Substitutions in a minibinder against limonene-1,2-epoxide hydrolase

The target is bacterial limonene-1,2-epoxide hydrolase: MQIPPATPVQVAERFFSHWNNNRIDEALSMLADDVLYDNVPFPDIVGRDAVGAFHRGFGVGTEFLLDWQVTHIAAAGNVVLNERIDIFRHRDGGAITLPVMGTITVENGQITLWRDYFDPADFDRQLAKVRGAAAG

The starting design is an 86-residue minibinder: SREERKRRRERRVKELKEELEKAKKDGLFDDEDDSKPGKSAERAIEGLLKYMEQLIAQGPDLSASYFEIMENGIEDEFEAAIARKQ

All structures and effects on binding described here are computed predictions, not laboratory measurements.

The first substitution, S40Y, appears detrimental to predicted binding. In the starting design, Ser40 of the binder's second helix makes a backbone hydrogen bond with the target's Asp49, whereas tyrosine only grazes that residue. An aromatic ring is probably a poor partner for this acidic spot. New polar contacts, from binder Arg43 to target Asp33 and from binder Tyr51 to the backbone of target Pro43, do not make up the difference.

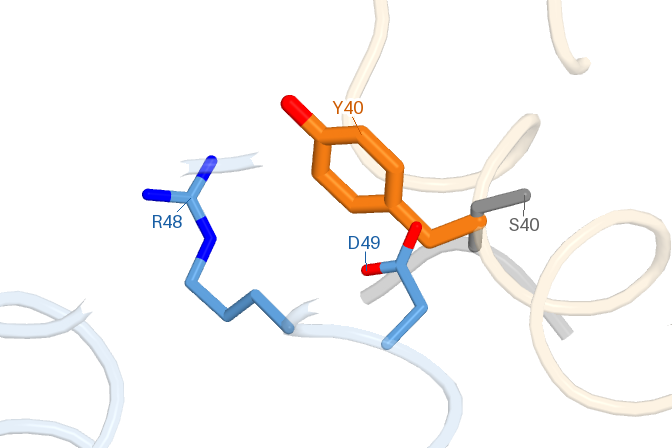
S40Y beside target Arg48 and Asp49, with the old side chain in gray, the new one in orange and target residues in blue. These views use one predicted model apiece and draw its polar contacts as dashes; the text goes by what most predictions agree on, which may be fewer bonds.

With L62H, the starting design's modelled binding drops. Leu62 lies in the loop between the binder's second and third helices and just reaches the target's Asp124. Histidine rests against the target's Phe42 instead. Since this looks like a gain, the contacts do not explain the decline.

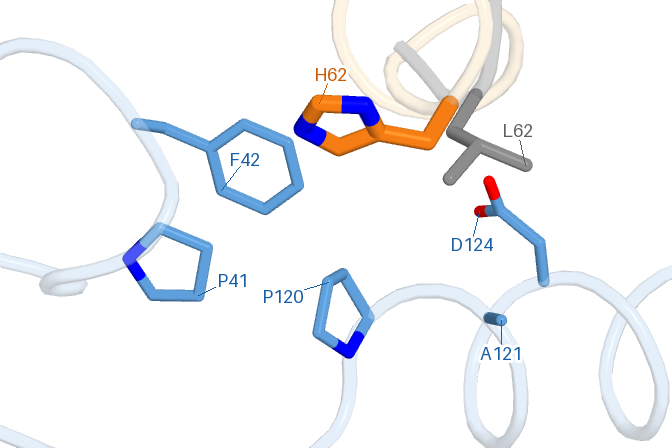
L62H among target Pro41, Phe42, Pro120, Ala121 and Asp124.

At the same position, L62A seems to hurt binding in the prediction. Alanine gives up leucine's light touch on the target's Asp124 and finds no lasting partner, although binder Ser63 gains a hydrogen bond to that aspartate and binder Tyr66 meets target Asn39. Together with the histidine variant, this suggests that the loop benefits from a sizeable aliphatic side chain. The starting design remains the current lead.

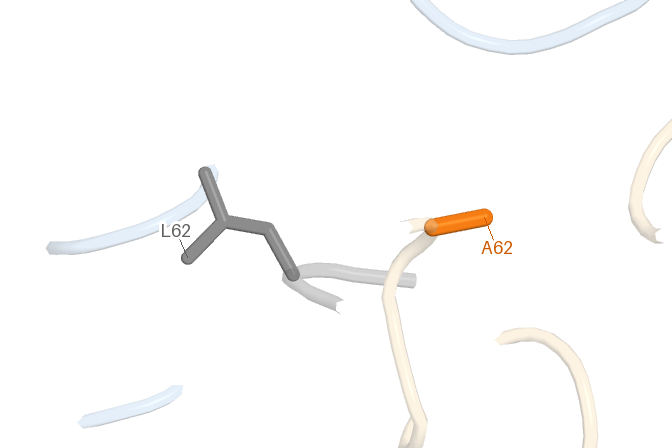
L62A with the old binder laid onto the new pose and no target residue near enough to draw.

By the model's reckoning, the variant combining S40R and Y66F is a stronger binder than the current lead. Arg40 lies against the target's Asp49 in place of serine's backbone hydrogen bond, bringing a positive charge near the carboxylate. In the binder's third helix, Phe66 keeps tyrosine's contacts with target Phe42, Phe54 and Phe123 and adds Asn39, and a ring without a hydroxyl may better suit these largely nonpolar surroundings. Meanwhile, binder Pro37, Gly38 and Lys39 lose contacts with target Arg48, Asp49 and Asp25, respectively. Neither substitution can be credited alone, and both are carried forward.

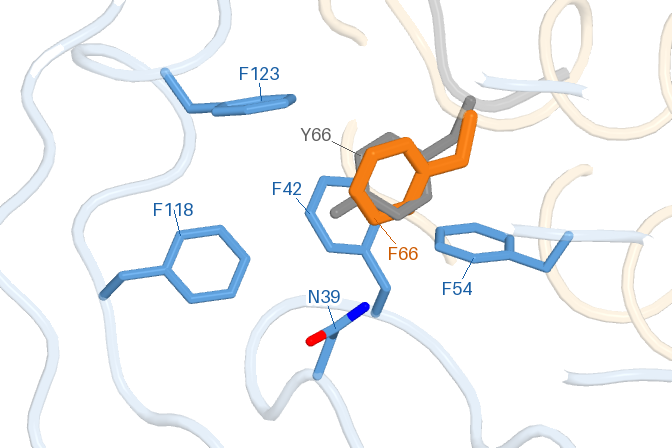
Y66F among target Asn39, Phe42, Phe54, Phe118 and Phe123.

For R43K together with Y51F, the prediction is that binding is flat. Both sit in the binder's second helix. Lys43 loses arginine's salt bridge to the target's Asp49. Phe51 retains tyrosine's contacts with target Pro43 and Ile45 but trades Asp44 for Phe42 and Phe54. Elsewhere, binder Phe66 and Ile69 reach target Leu127, while contacts from binder Phe66 to target Phe54 and from binder Leu62 to target Pro120 lapse. The substitutions may offset each other or may each matter little, and neither is kept.

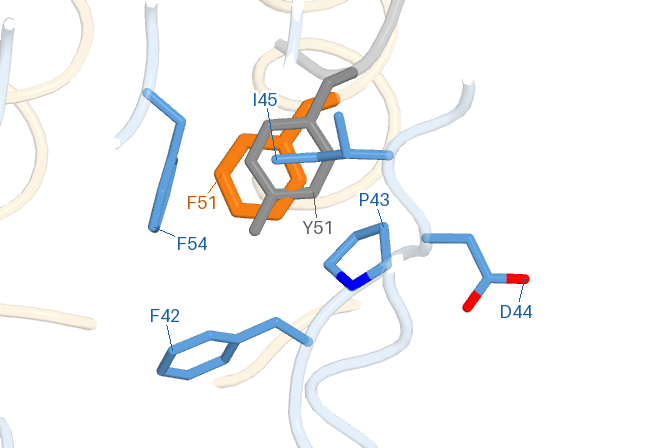
Y51F beside target Phe42, Pro43, Asp44, Ile45 and Phe54.

When L62H is made in the current lead, computed affinity decreases. In this background the binder's Leu62 sits against target Pro120 and Asp124, while histidine only skims these and the target's Phe42 and Ala121. A flat, polar ring plausibly fits this surface less well than leucine, even though binder Ser63 gains contact with target Phe42.

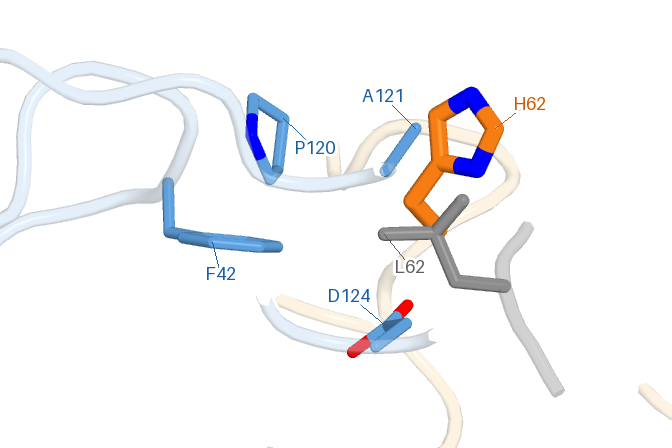
L62H near target Phe42, Pro120, Ala121 and Asp124.

E77H appears severely detrimental to predicted binding. Glu77, in the binder's third helix, lies against the target's Ala53 and forms a salt bridge with its Arg56. Histidine keeps the alanine contact but not the bridge, and binder Leu62 leaves target Pro120. The lost charge need not be the cause, since a rigid ring may simply be hard to accommodate against the target helix.

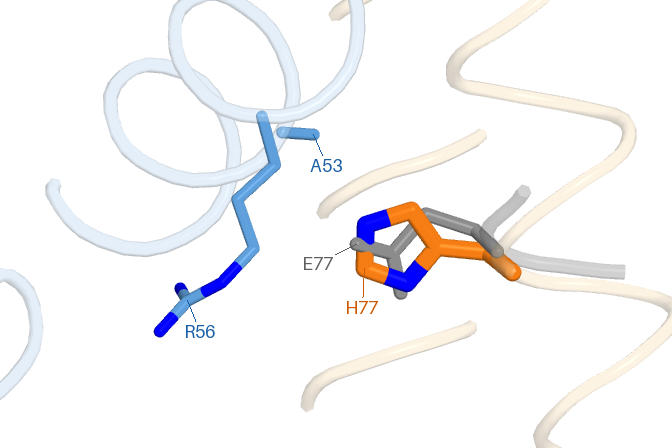
E77H facing target Ala53 and Arg56.

Given R40F, expected binding drops sharply. Phenylalanine lies against the target's Asp49 as the binder's Arg40 does, but it offers the carboxylate neither a positive charge nor a hydrogen bond donor. That mismatch is a likely cause and agrees with the result for tyrosine here. Farther away, binder Leu62 loses target Pro120 and binder Ser63 gains target Phe42.

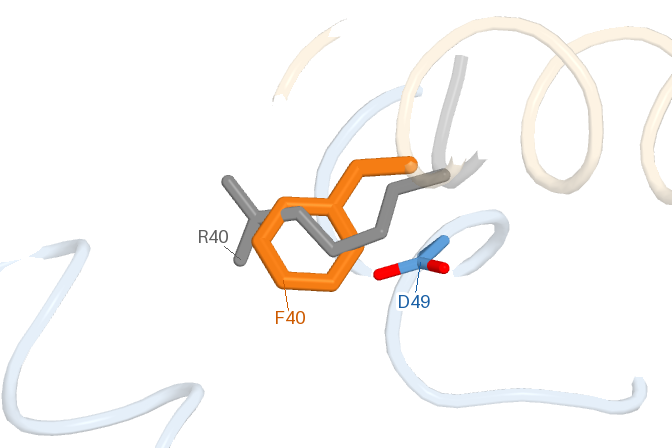
R40F next to target Asp49.

In the model, A44R seems to hurt binding badly. Ala44, in the binder's second helix, nestles against the target's Asp49. With arginine the binder cannot be placed reliably, so there are no new contacts to interpret. The likeliest reading is that a space suited to a methyl group cannot take a long side chain, however attractive its charge.

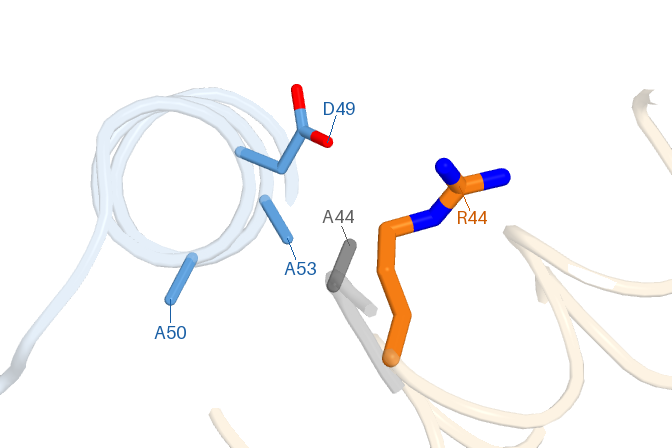
A44R with target Asp49, Ala50 and Ala53.

The model reckons the R43Y variant a weaker binder than the current lead. The salt bridge from binder Arg43 to target Asp49 gives way to a glancing contact from tyrosine. Binder Leu62 again loses target Pro120 as binder Ser63 gains target Phe42. Lysine, tolerated here in the company of Y51F, also lacks the bridge, so a flexible, positive side chain may matter more than the exact pairing.

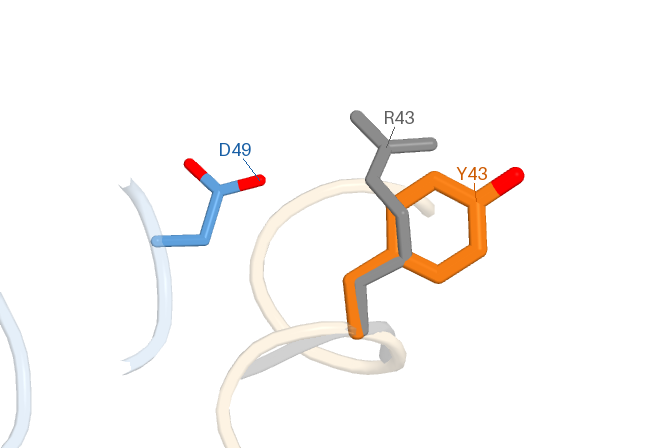
R43Y next to target Asp49.

The computed call for P60N is that binding is up. Pro60, in the binder's loop, rests on the target's Phe42. Asparagine preserves that contact and adds a hydrogen bond to the backbone of target Pro41, which proline has no donor to make. Binder Tyr51 and Ser63 also come against target Phe42, and binder Leu62 against target Pro41. The new bond, perhaps helped by a freer backbone, seems to seat the loop more closely. P60N joins the current lead.

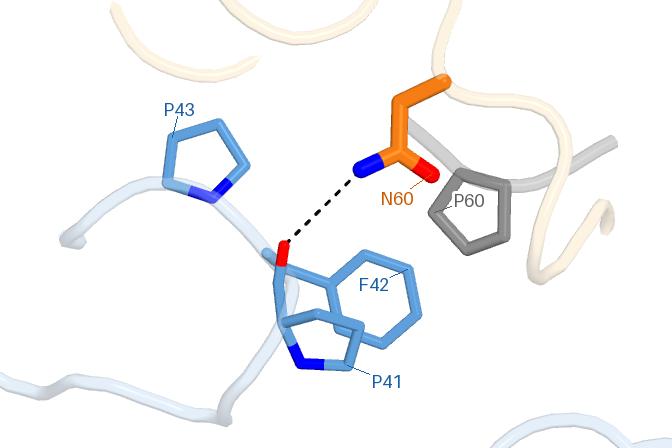
P60N beside target Pro41, Phe42 and Pro43.

The E77T variant's predicted affinity is maintained. Threonine only brushes the target's Ala53 and Arg56, giving up both the close contact and the salt bridge of the binder's Glu77. The bridge therefore looks dispensable, which points toward ring bulk as the trouble with histidine. The current lead keeps glutamate.

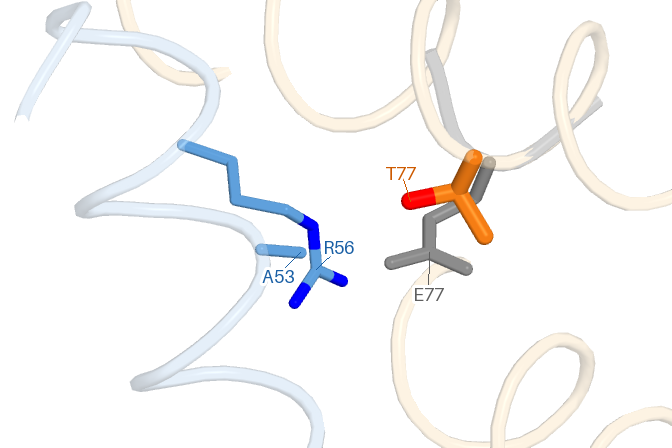
E77T facing target Ala53 and Arg56.

The pair R43H and A44L appears strongly detrimental to modelled binding. The binder's His43 has no stable partner where arginine bridges to target Asp49. Leu44 keeps alanine's contact with that aspartate and adds target Ala50, but binder Arg40, Leu48 and Tyr51 lose target Asp49, Ala53 and Phe42, respectively. Leucine may be wedging the second helix away, in keeping with A44R, although the effects of the two substitutions cannot be separated.

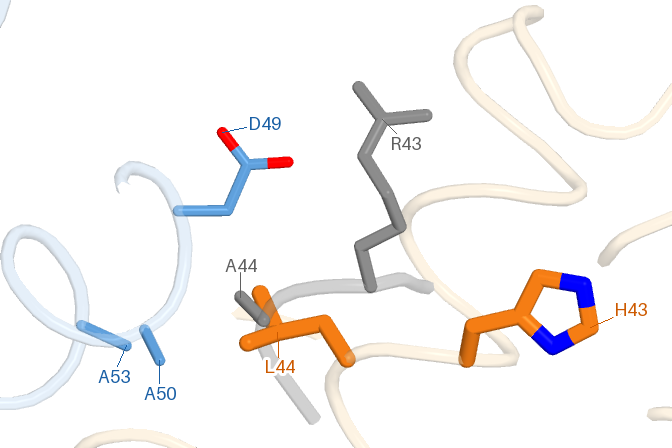
A44L and R43H with target Asp49, Ala50 and Ala53.

With Q54L, predicted binding falls. Gln54, in the binder's second helix, lies against the target's Pro43, and leucine does the same. The contacts offer no explanation, but the variant cautions against assuming that a more hydrophobic side chain improves an interface.

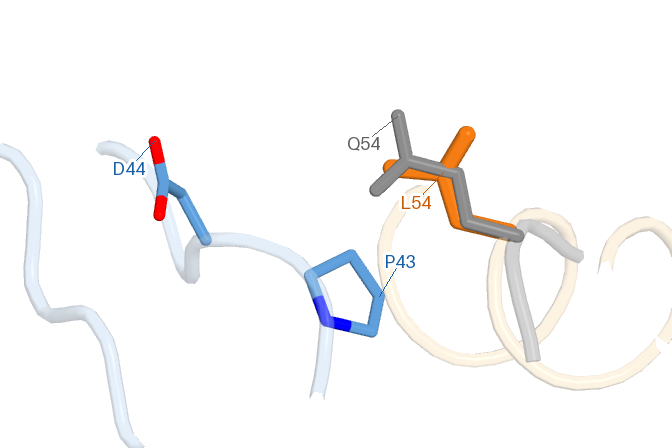
Q54L beside target Pro43 and Asp44.

One position along, L55M seems neutral for computed binding. The binder's Leu55 touches the target's Pro43, and the longer methionine reaches its Phe42 as well. Either nonpolar side chain apparently serves, and the added contact may be offset by the cost of ordering a more flexible one. Leucine stays.

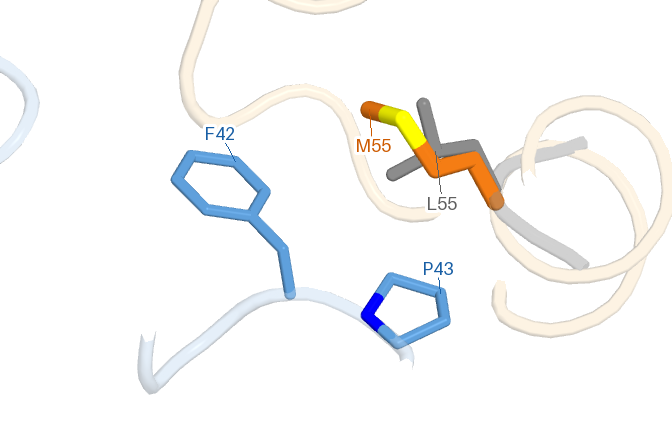
L55M beside target Phe42 and Pro43.

As the model has it, the N72V variant is as good a binder as the current lead. Asn72, in the binder's third helix, lies over the target's Gly57, as does valine. Glycine presents only backbone, and asparagine shows no hydrogen bond to it, so covering the spot may matter more than polarity. The substitution is not carried forward.

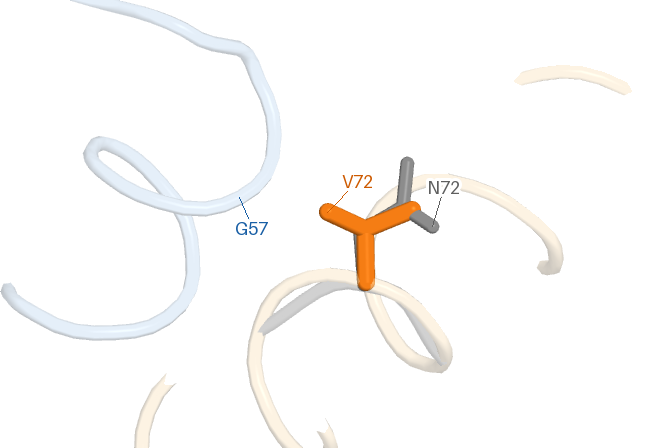
N72V over target Gly57.

For E77F, the prediction is that binding is far down. Phenylalanine keeps glutamate's contact with the target's Ala53 and loses the bridge to its Arg56. Binder Arg40 and Ala44 also part from target Asp49, and binder Leu48 from target Ala50, while binder Tyr51 gains target Phe54. Because threonine is tolerated and neither ring is, bulk here probably displaces the binder from the target helix.

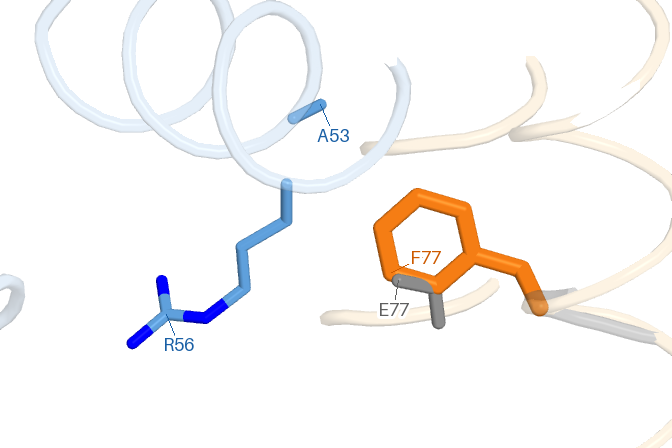
E77F facing target Ala53 and Arg56, with the old binder laid onto the new pose.

The M70A variant's predicted affinity increases. Met70, in the binder's third helix, lies against target Ile45 and Phe54, whereas alanine scarcely reaches the latter. Its neighbours rearrange: binder Tyr51 moves from target Phe42 to Phe54, binder Leu55 picks up target Phe42, and binder Gln58 forms a hydrogen bond to the backbone of target Pro41. Binder Leu62 releases target Pro41 and Phe42. Trimming the methionine may give the second helix room to settle, and M70A is kept.

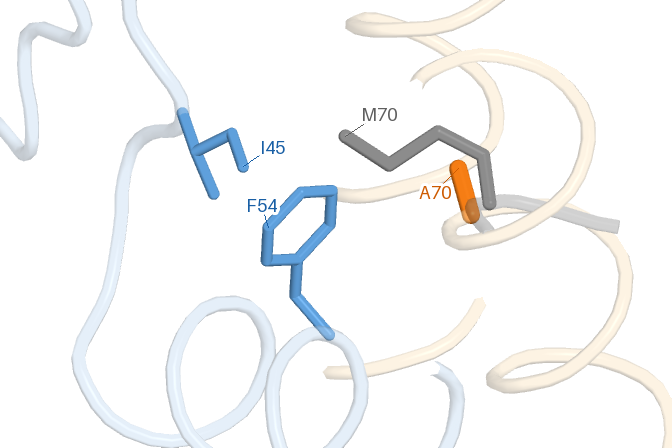
M70A near target Ile45 and Phe54.

The best design overall carries S40R, P60N, Y66F and M70A, and is predicted to bind far better than the start. Its sequence is: SREERKRRRERRVKELKEELEKAKKDGLFDDEDDSKPGKRAERAIEGLLKYMEQLIAQGNDLSASFFEIAENGIEDEFEAAIARKQ

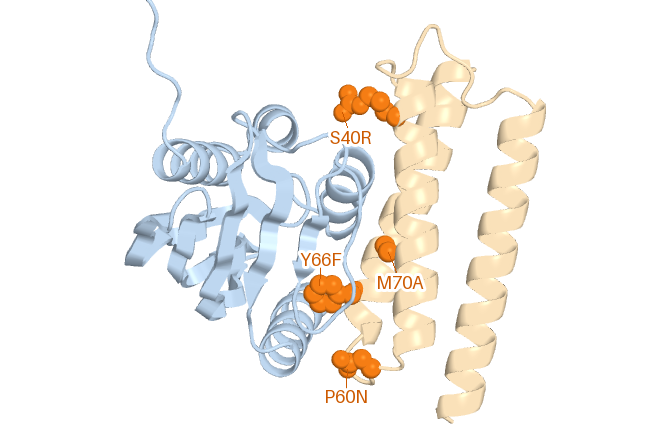
The final complex, with the target in pale blue, the binder in pale orange and the side chains that differ from the start as orange spheres.

The predictions favor a binder that meets the target's Asp49 with positive charge and a close fit. In the best design, binder Arg40 and Arg43 both form salt bridges to it, with the small Ala44 alongside. Every variant with an aromatic ring at binder position 40 or 43, or a larger residue at 44, fares worse.

On the target's nonpolar surface, they favor hydrophobic side chains that do not crowd one another. Binder Phe66 sits among target Phe42, Phe54, Phe118 and Phe123, while binder Leu48, Tyr51 and Ile69 converge on target Phe54, and alanine does better than methionine at binder position 70. Along the target's loop, they favor hydrogen bond donors, binder Gln58 and Asn60, for the backbone of target Pro41, with binder Gln54 and a leucine or methionine at 55 against target Pro43.

Around this core, the predictions prefer leucine to histidine or alanine at binder position 62, and accept asparagine or valine at 72 and glutamate or threonine at 77. They argue against leucine at 54 and, much more strongly, against a ring at 77.